Designing a minibinder against a Sphingobium nuclear transport factor 2 family protein

The target was a nuclear transport factor 2 family protein from Sphingobium, with this sequence: MTHPNPVEAVLKAAYTLDEAVDAKDWRRVRRCFTPTVTVRIGVLVGDEAAMVPVDDLVTGIASLNPPAKTSCHMLLNPIVSVTAERATLRAKRYGWAGCEELTPPLHELWGLLSYDFRLADGEWLIEEMGLVTLREAGNQEVALFRGVAQS

The starting minibinder had this sequence: MRLEDYFDDDHPLVKFAYEIIAKNHGDEKAAKIYSDYKSHPDEESPDYEYFDEALYRLILLLQ

A model of the two together, with the target as the first chain:
Amino acid sequence: MTHPNPVEAVLKAAYTLDEAVDAKDWRRVRRCFTPTVTVRIGVLVGDEAAMVPVDDLVTGIASLNPPAKTSCHMLLNPIVSVTAERATLRAKRYGWAGCEELTPPLHELWGLLSYDFRLADGEWLIEEMGLVTLREAGNQEVALFRGVAQS
Amino acid sequence: MRLEDYFDDDHPLVKFAYEIIAKNHGDEKAAKIYSDYKSHPDEESPDYEYFDEALYRLILLLQ
Repeated sequence: MTHPNPVEAVLKAAYTLDEAVDAKDWRRVRRCFTPTVTVRIGVLVGDEAAMVPVDDLVTGIASLNPPAKTSCHMLLNPIVSVTAERATLRAKRYGWAGCEELTPPLHELWGLLSYDFRLADGEWLIEEMGLVTLREAGNQEVALFRGVAQS
Repeated sequence: MRLEDYFDDDHPLVKFAYEIIAKNHGDEKAAKIYSDYKSHPDEESPDYEYFDEALYRLILLLQ
């Protein structure tokens, strides 16, 4: 096996997360991240963030992706920068979520995706993630769906 | 839309949203913001909108 170049390896790590979430493969999702992950949202001052343990992060993601909810995450026009054992990815995000138990059964999102990576033991792991939402369409209740009131 | 109807106090995402606000704005302000969210004046309260917005942005990032 030849070594993939660093840009291709970083892209593969990002695509792997999206595939794993859509497949609801939570063990594979967990392996995409460092043991603690910075989650960045911009609410009050436009750049709020906190570090969370990866197990709590995966629990949160799984709670939003119950069996009755389907998803499709797309990562478009990526810009990757690699410096030593760190990398950044910035891309357009398009995604939809579907839940046939709701009417309308679809929610769509367009945004700006940000991942920061660290190379650890030969793997590019996500140590920080963020999203800037540019547009939504459809039924917001699909985005909030966690099961038939089953939390 | 009222996110309180979808998420109770013990939900991990509610805890994450609270922790983010507390880390960036201090415990006193976070408690005030969360208290206003729970007492839920329906609209026009800037403090209510802050927690609601933080939780929703977290949901959109993580789903």

Every structure and binding effect described here was predicted by computation, and none was measured.

The first round changed Phe16 to His, and the predicted hold on the target was neither firmer nor looser. In the binder's first helix, the phenylalanine had rested against target Val52, Asp56 and Leu57. Histidine gave up Leu57 but added a hydrogen bond to the Asp56 backbone, perhaps an even trade.

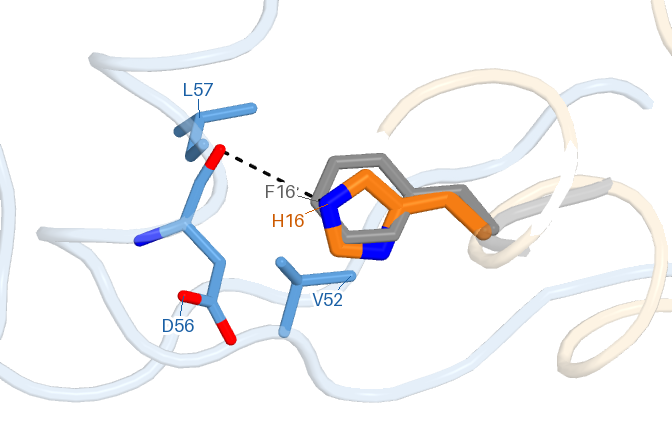
Phe16 to His is shown near target Val52, Asp56 and Leu57, with the old side chain gray, the new one orange and the target's residues blue. Throughout, dashed lines are the polar contacts of just the one model drawn; the text counts only contacts that most of the models share.

The next round tried Phe16 to Ile, which outperformed the parent sequence in predicted binding. Isoleucine kept only the contact with target Val52, so the contacts alone did not explain the gain. A compact, branched side chain may simply have fitted better than a ring. This variant became the parent sequence.

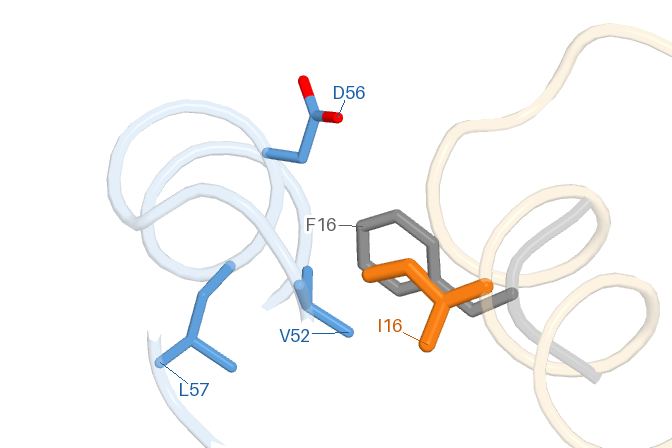
Phe16 to Ile is shown with target Val52, Asp56 and Leu57.

Then came Leu13 to Val, Ile16 to Tyr, Glu53 to Asn and Arg57 to Lys, and the result looked, in the prediction, like a worse binder. Val13 no longer reached target Gly60, and Tyr16 exchanged target Val52 for Asp56. In the binder's third helix, Asn53 and Lys57 only grazed the target's stretch from Ile41 to Leu44. Thinner packing was a plausible cause, though no one mutation could be blamed.

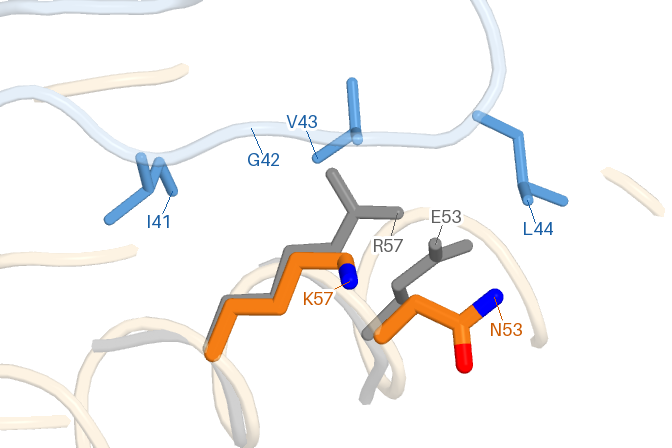
Arg57 to Lys and Glu53 to Asn are shown with target Ile41, Gly42, Val43 and Leu44.

Round four changed Ile59 to Trp, and predicted binding fell steeply. The isoleucine, in the third helix, had sat against target Leu64 and Leu144. Tryptophan kept both and even hydrogen-bonded to the backbone of target Ala143, but binder Tyr50 and Arg57 lost contacts farther away. The bulky ring may have shifted the whole helix.

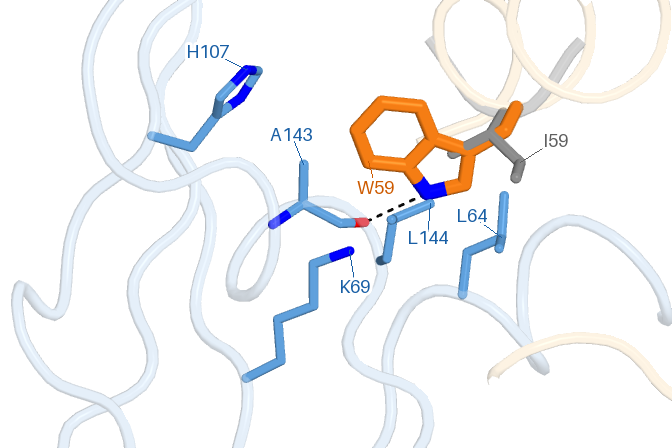
Ile59 to Trp is shown with target Leu64, Ala143 and Leu144.

With Asn24 to Lys, the modelled grip stayed about the same. At the end of the first helix, asparagine had touched target Glu48 and hydrogen-bonded to the backbone of Ala49. Lysine formed salt bridges with target Asp47 and Glu48 but gave up that bond. Such charge pairs often gain little when they must compete with water.

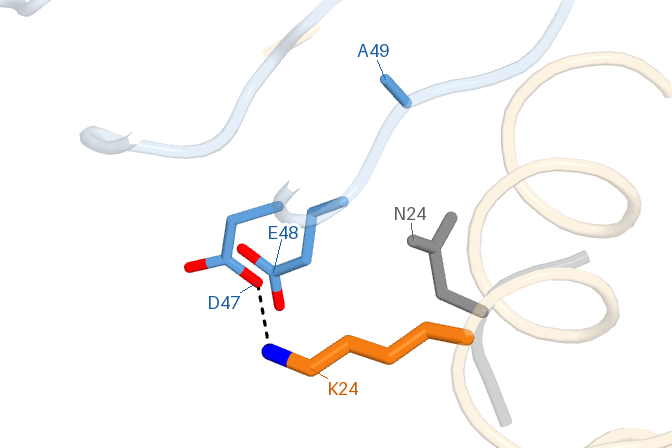
Asn24 to Lys is shown with target Asp47, Glu48 and Ala49.

Round six combined Leu3 to Phe, His11 to Leu, Leu60 to Ala and Leu61 to Val, and was predicted to underperform the parent sequence badly. Contacts at binder positions 3 and 11 changed little. Ala60, however, scarcely reached the target strands where leucine had met Thr133 and Glu136, and Val61 traded target Gly130 for Ile41. Shrinking neighbouring leucines probably loosened the packing, although neither mutation was tested alone.

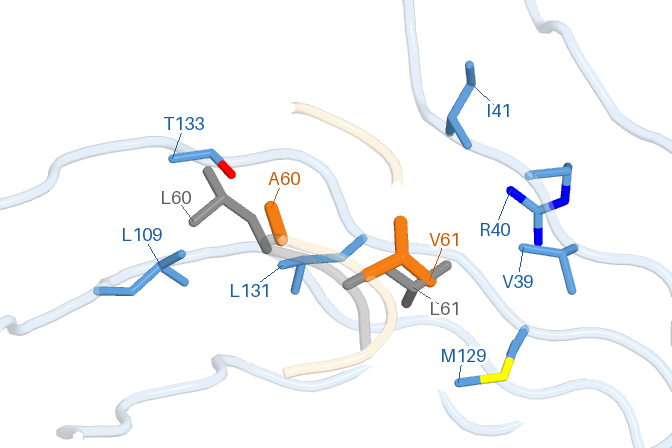
Leu61 to Val and Leu60 to Ala are shown with target Ile41, Leu109, Met129, Leu131 and Thr133.

Arg57 to Lys, now on its own, gave what looked computationally like neither a better nor a worse binder. Lysine lost the contact with target Val43 but preserved arginine's hydrogen bond to the backbone of Gly42. Another long, positive side chain apparently served well enough, which suggested that this mutation alone had not caused round three's decline.

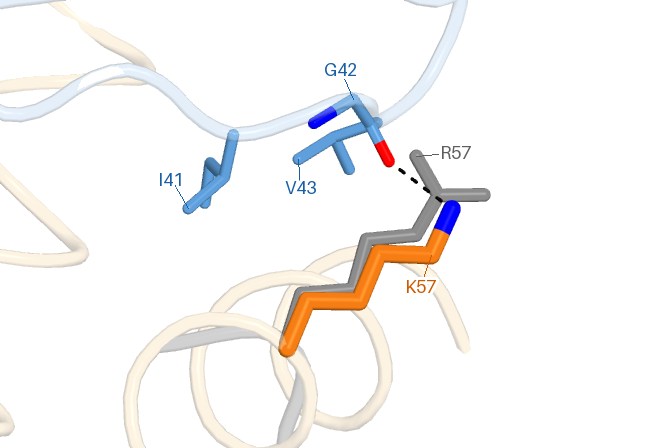
Arg57 to Lys is shown with target Ile41, Gly42 and Val43.

Round eight brought Phe7 to Ala, Tyr56 to Leu, Leu62 to Gly and Gln63 to Ser, and predicted binding went sharply down. Ala7 lost touch with target Arg146, and Leu56 could not make tyrosine's hydrogen bonds to target Glu136 and Gln140. Gly62 had no side chain to lay against target Leu57, Ile61 and Met129, while Ser63 fell short of target Leu64 and Ala143. These losses could not be weighed separately.

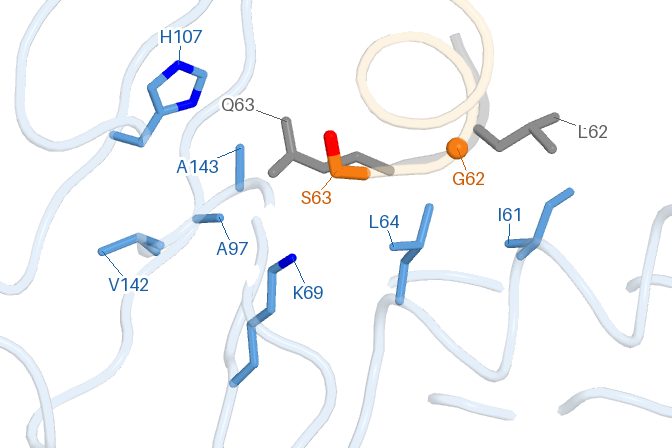
Gln63 to Ser and Leu62 to Gly are shown with target Ile61, Leu64, Lys69, His107 and Ala143.

Next was Arg57 to Val, and the computed hold on the target was looser. Valine touched target Ile41 but lost Gly42 and Val43, including the backbone hydrogen bond. Set beside the lysine result, this suggested that the position needed length and a polar tip. Valine's poor fit to helices may also have mattered.

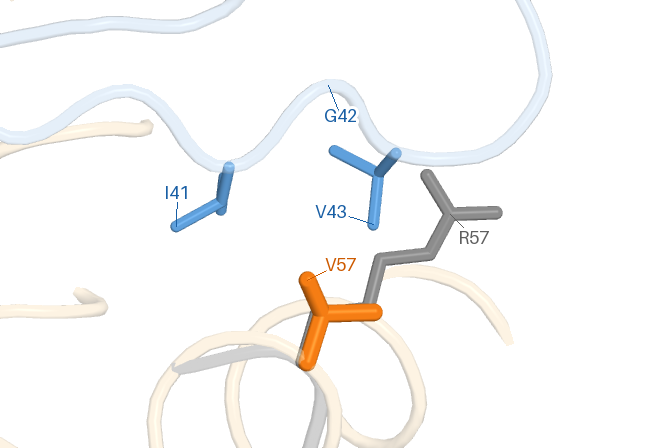
Arg57 to Val is shown with target Ile41, Gly42 and Val43.

Round ten made Leu13 to Phe, Lys23 to Ala, Arg57 to Leu and Leu61 to Phe, a set predicted to underperform the parent sequence. Phe13 additionally reached target Ile61, and Phe61 reached target Val39. But Ala23 drew back from target Ala50, and binder Leu57, like valine, lost the bond to target Gly42. The added nonpolar contact evidently did not make up for the rest.

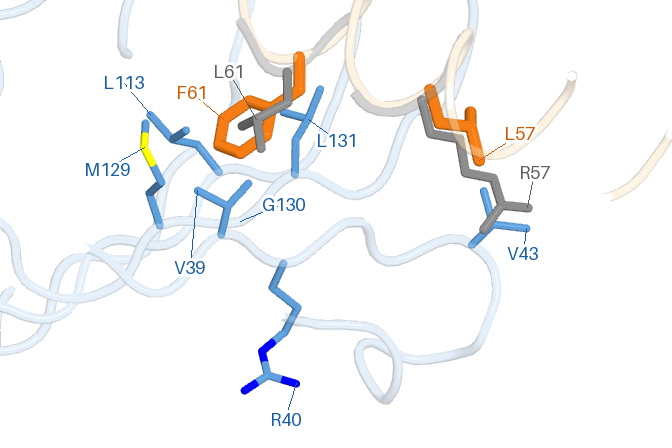
Leu61 to Phe and Arg57 to Leu are shown with target Val39, Val43, Met129, Gly130 and Leu131.

The variant carrying Phe7 to Trp, Tyr56 to Asp, Ile59 to Pro and Leu61 to Asn looked like a far worse binder in the prediction. It could not be placed reliably on the target, so its contacts were unknown. On general grounds, proline could have disrupted the third helix, and aspartate and asparagine were poor replacements for side chains that had covered nonpolar surface.

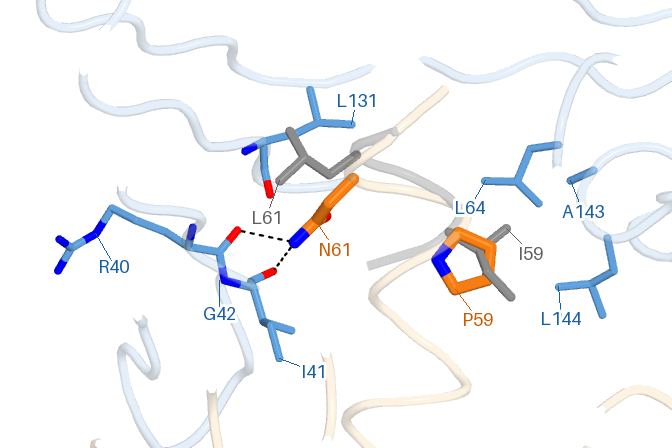
Leu61 to Asn and Ile59 to Pro are shown with target Ile41, Leu64, Leu131 and Leu144.

Round twelve introduced Glu19 to Ala, Lys23 to Asn, Glu53 to Arg and Ala54 to Val, and predicted binding went up. Binder position 19 remained marginal. Asn23 exchanged lysine's contact with target Ala50 for a hydrogen bond to the Ala49 backbone, a bond that binder Asn24 gave up. Arg53 made no lasting contact, and Val54 met target Ile41 where alanine had met Val43. Removing glutamates might also have suited the target's acidic Asp47 and Glu48, but the credit belonged to the set. It became the parent sequence.

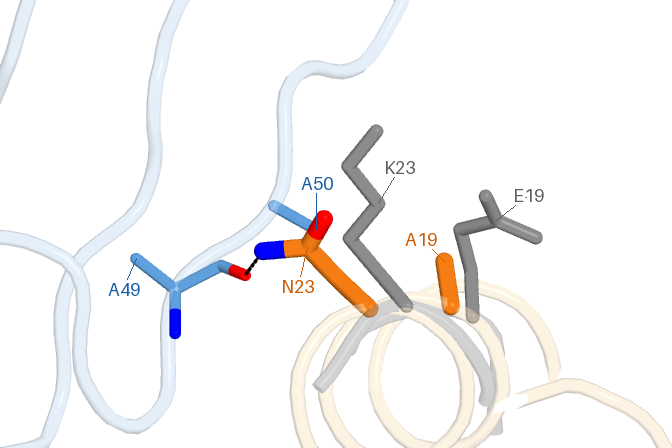
Lys23 to Asn and Glu19 to Ala are shown with target Ala49 and Ala50.

After Met1 to Asn, Arg57 to Val, Leu61 to Met and Gln63 to Thr, the predicted grip was looser. Asn1 replaced packing against target Gln140 and Leu144 with a hydrogen bond to Glu141. Val57 lost the salt bridge that arginine now made with target Glu48. Met61 reached more of the target's strands, while Thr63 swapped a bond to target His107 for one to the Ala143 backbone. Having hurt alone earlier, the valine was a likely contributor.

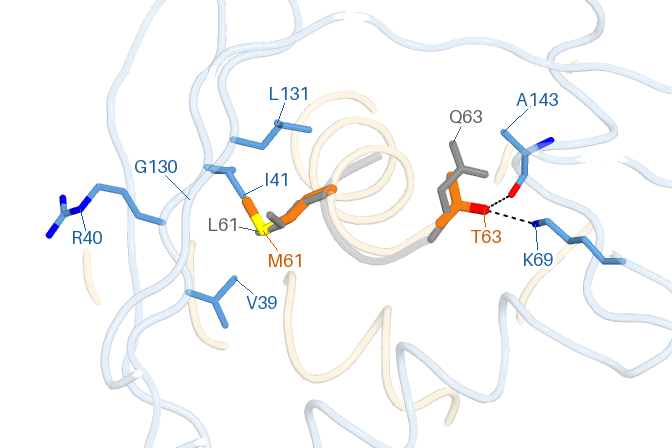
Gln63 to Thr and Leu61 to Met are shown with target Val39, Ile41, Lys69, Leu131 and Ala143.

Round fourteen revisited Arg57 to Lys, which about matched the new parent sequence in predicted binding. Lysine stayed against target Ile41 without the salt bridge to Glu48. That particular pairing therefore seemed dispensable, provided the side chain remained long and positive.

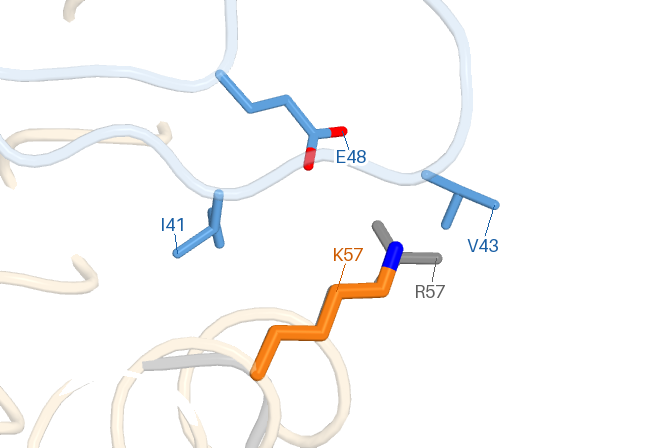
Arg57 to Lys is shown with target Ile41, Val43 and Glu48.

Together, Met1 to Ile, Leu13 to Glu, Asn23 to Ile and Arg57 to Trp gave what was modelled as a worse binder. Ile1 lost target Leu144, and Glu13, though bonded to target Ser63, put a charge beside the nonpolar Leu64. Ile23 forfeited the bond to target Ala49, and Trp57 the salt bridge. Binder Leu62 also came away from target Leu57 and Met129. Any of these might have contributed.

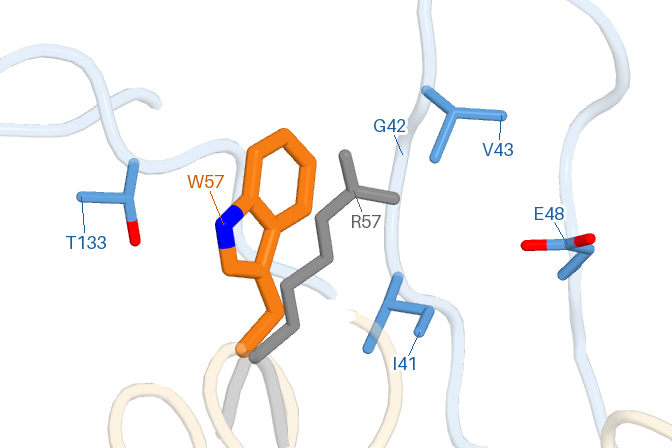
Arg57 to Trp is shown with target Ile41, Gly42, Val43 and Glu48.

Round sixteen returned to Asn24 to Lys, and predicted binding moved neither up nor down. The asparagine now only brushed target Asp47 and Glu48, whereas lysine formed salt bridges with both. Once again, pairing charges here brought no clear benefit.

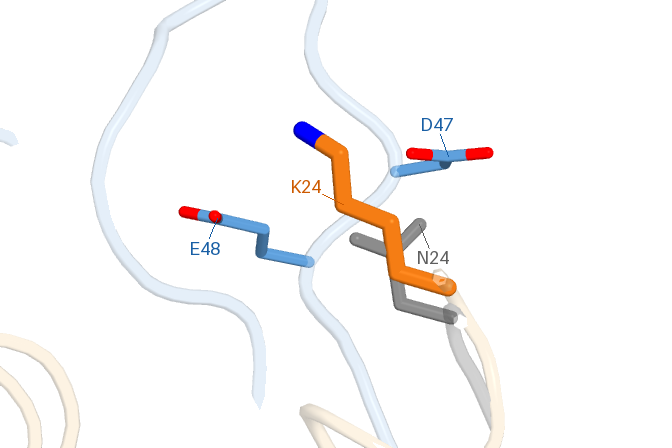
Asn24 to Lys is shown with target Asp47 and Glu48.

The best design overall came from round twelve and was predicted to bind far better than the start, with a confidently modelled interface. It carried Phe16 to Ile, Glu19 to Ala, Lys23 to Asn, Glu53 to Arg and Ala54 to Val.

Its sequence was: MRLEDYFDDDHPLVKIAYAIIANNHGDEKAAKIYSDYKSHPDEESPDYEYFDRVLYRLILLLQ

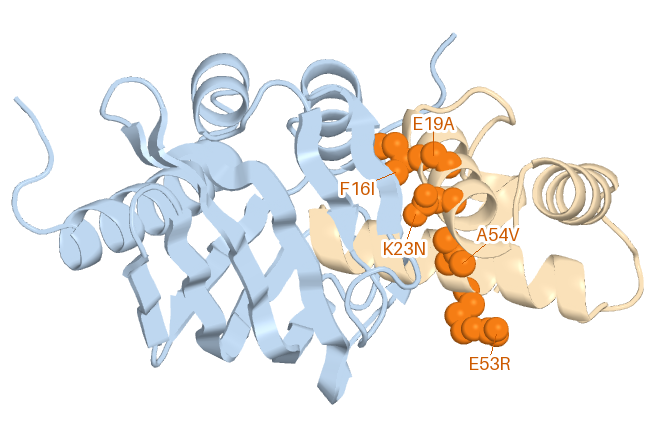
The whole final complex is shown with the target pale blue, the binder pale orange and the side chains that differ from the start as orange spheres.

So what did this target want? The predictions favored a nonpolar end to the binder's third helix, with Ile59 against target Leu64 and Leu144, and Leu60, Leu61 and Leu62 covering target Leu109, Met129, Leu131 and Ile61. Around these, binder Tyr56 bonded to target Glu136 and Gln140, and binder Gln63 to target Lys69, His73 and His107. The evidence for keeping most of them came from combined mutations.

The predictions also favored a long, positive side chain at binder position 57 and a compact, nonpolar one at 16, against target Val52. Binder Leu13 and Ile20 supplied further packing, the opening loop lay against target Leu144 and Arg146, and Asn23 and Val54 arrived as part of a favorable set. The things to avoid were tryptophan at binder position 59, valine at 57, and combinations that shrank the third helix's contact residues or made them polar. Extra contacts and salt bridges, by themselves, did not promise better predicted binding.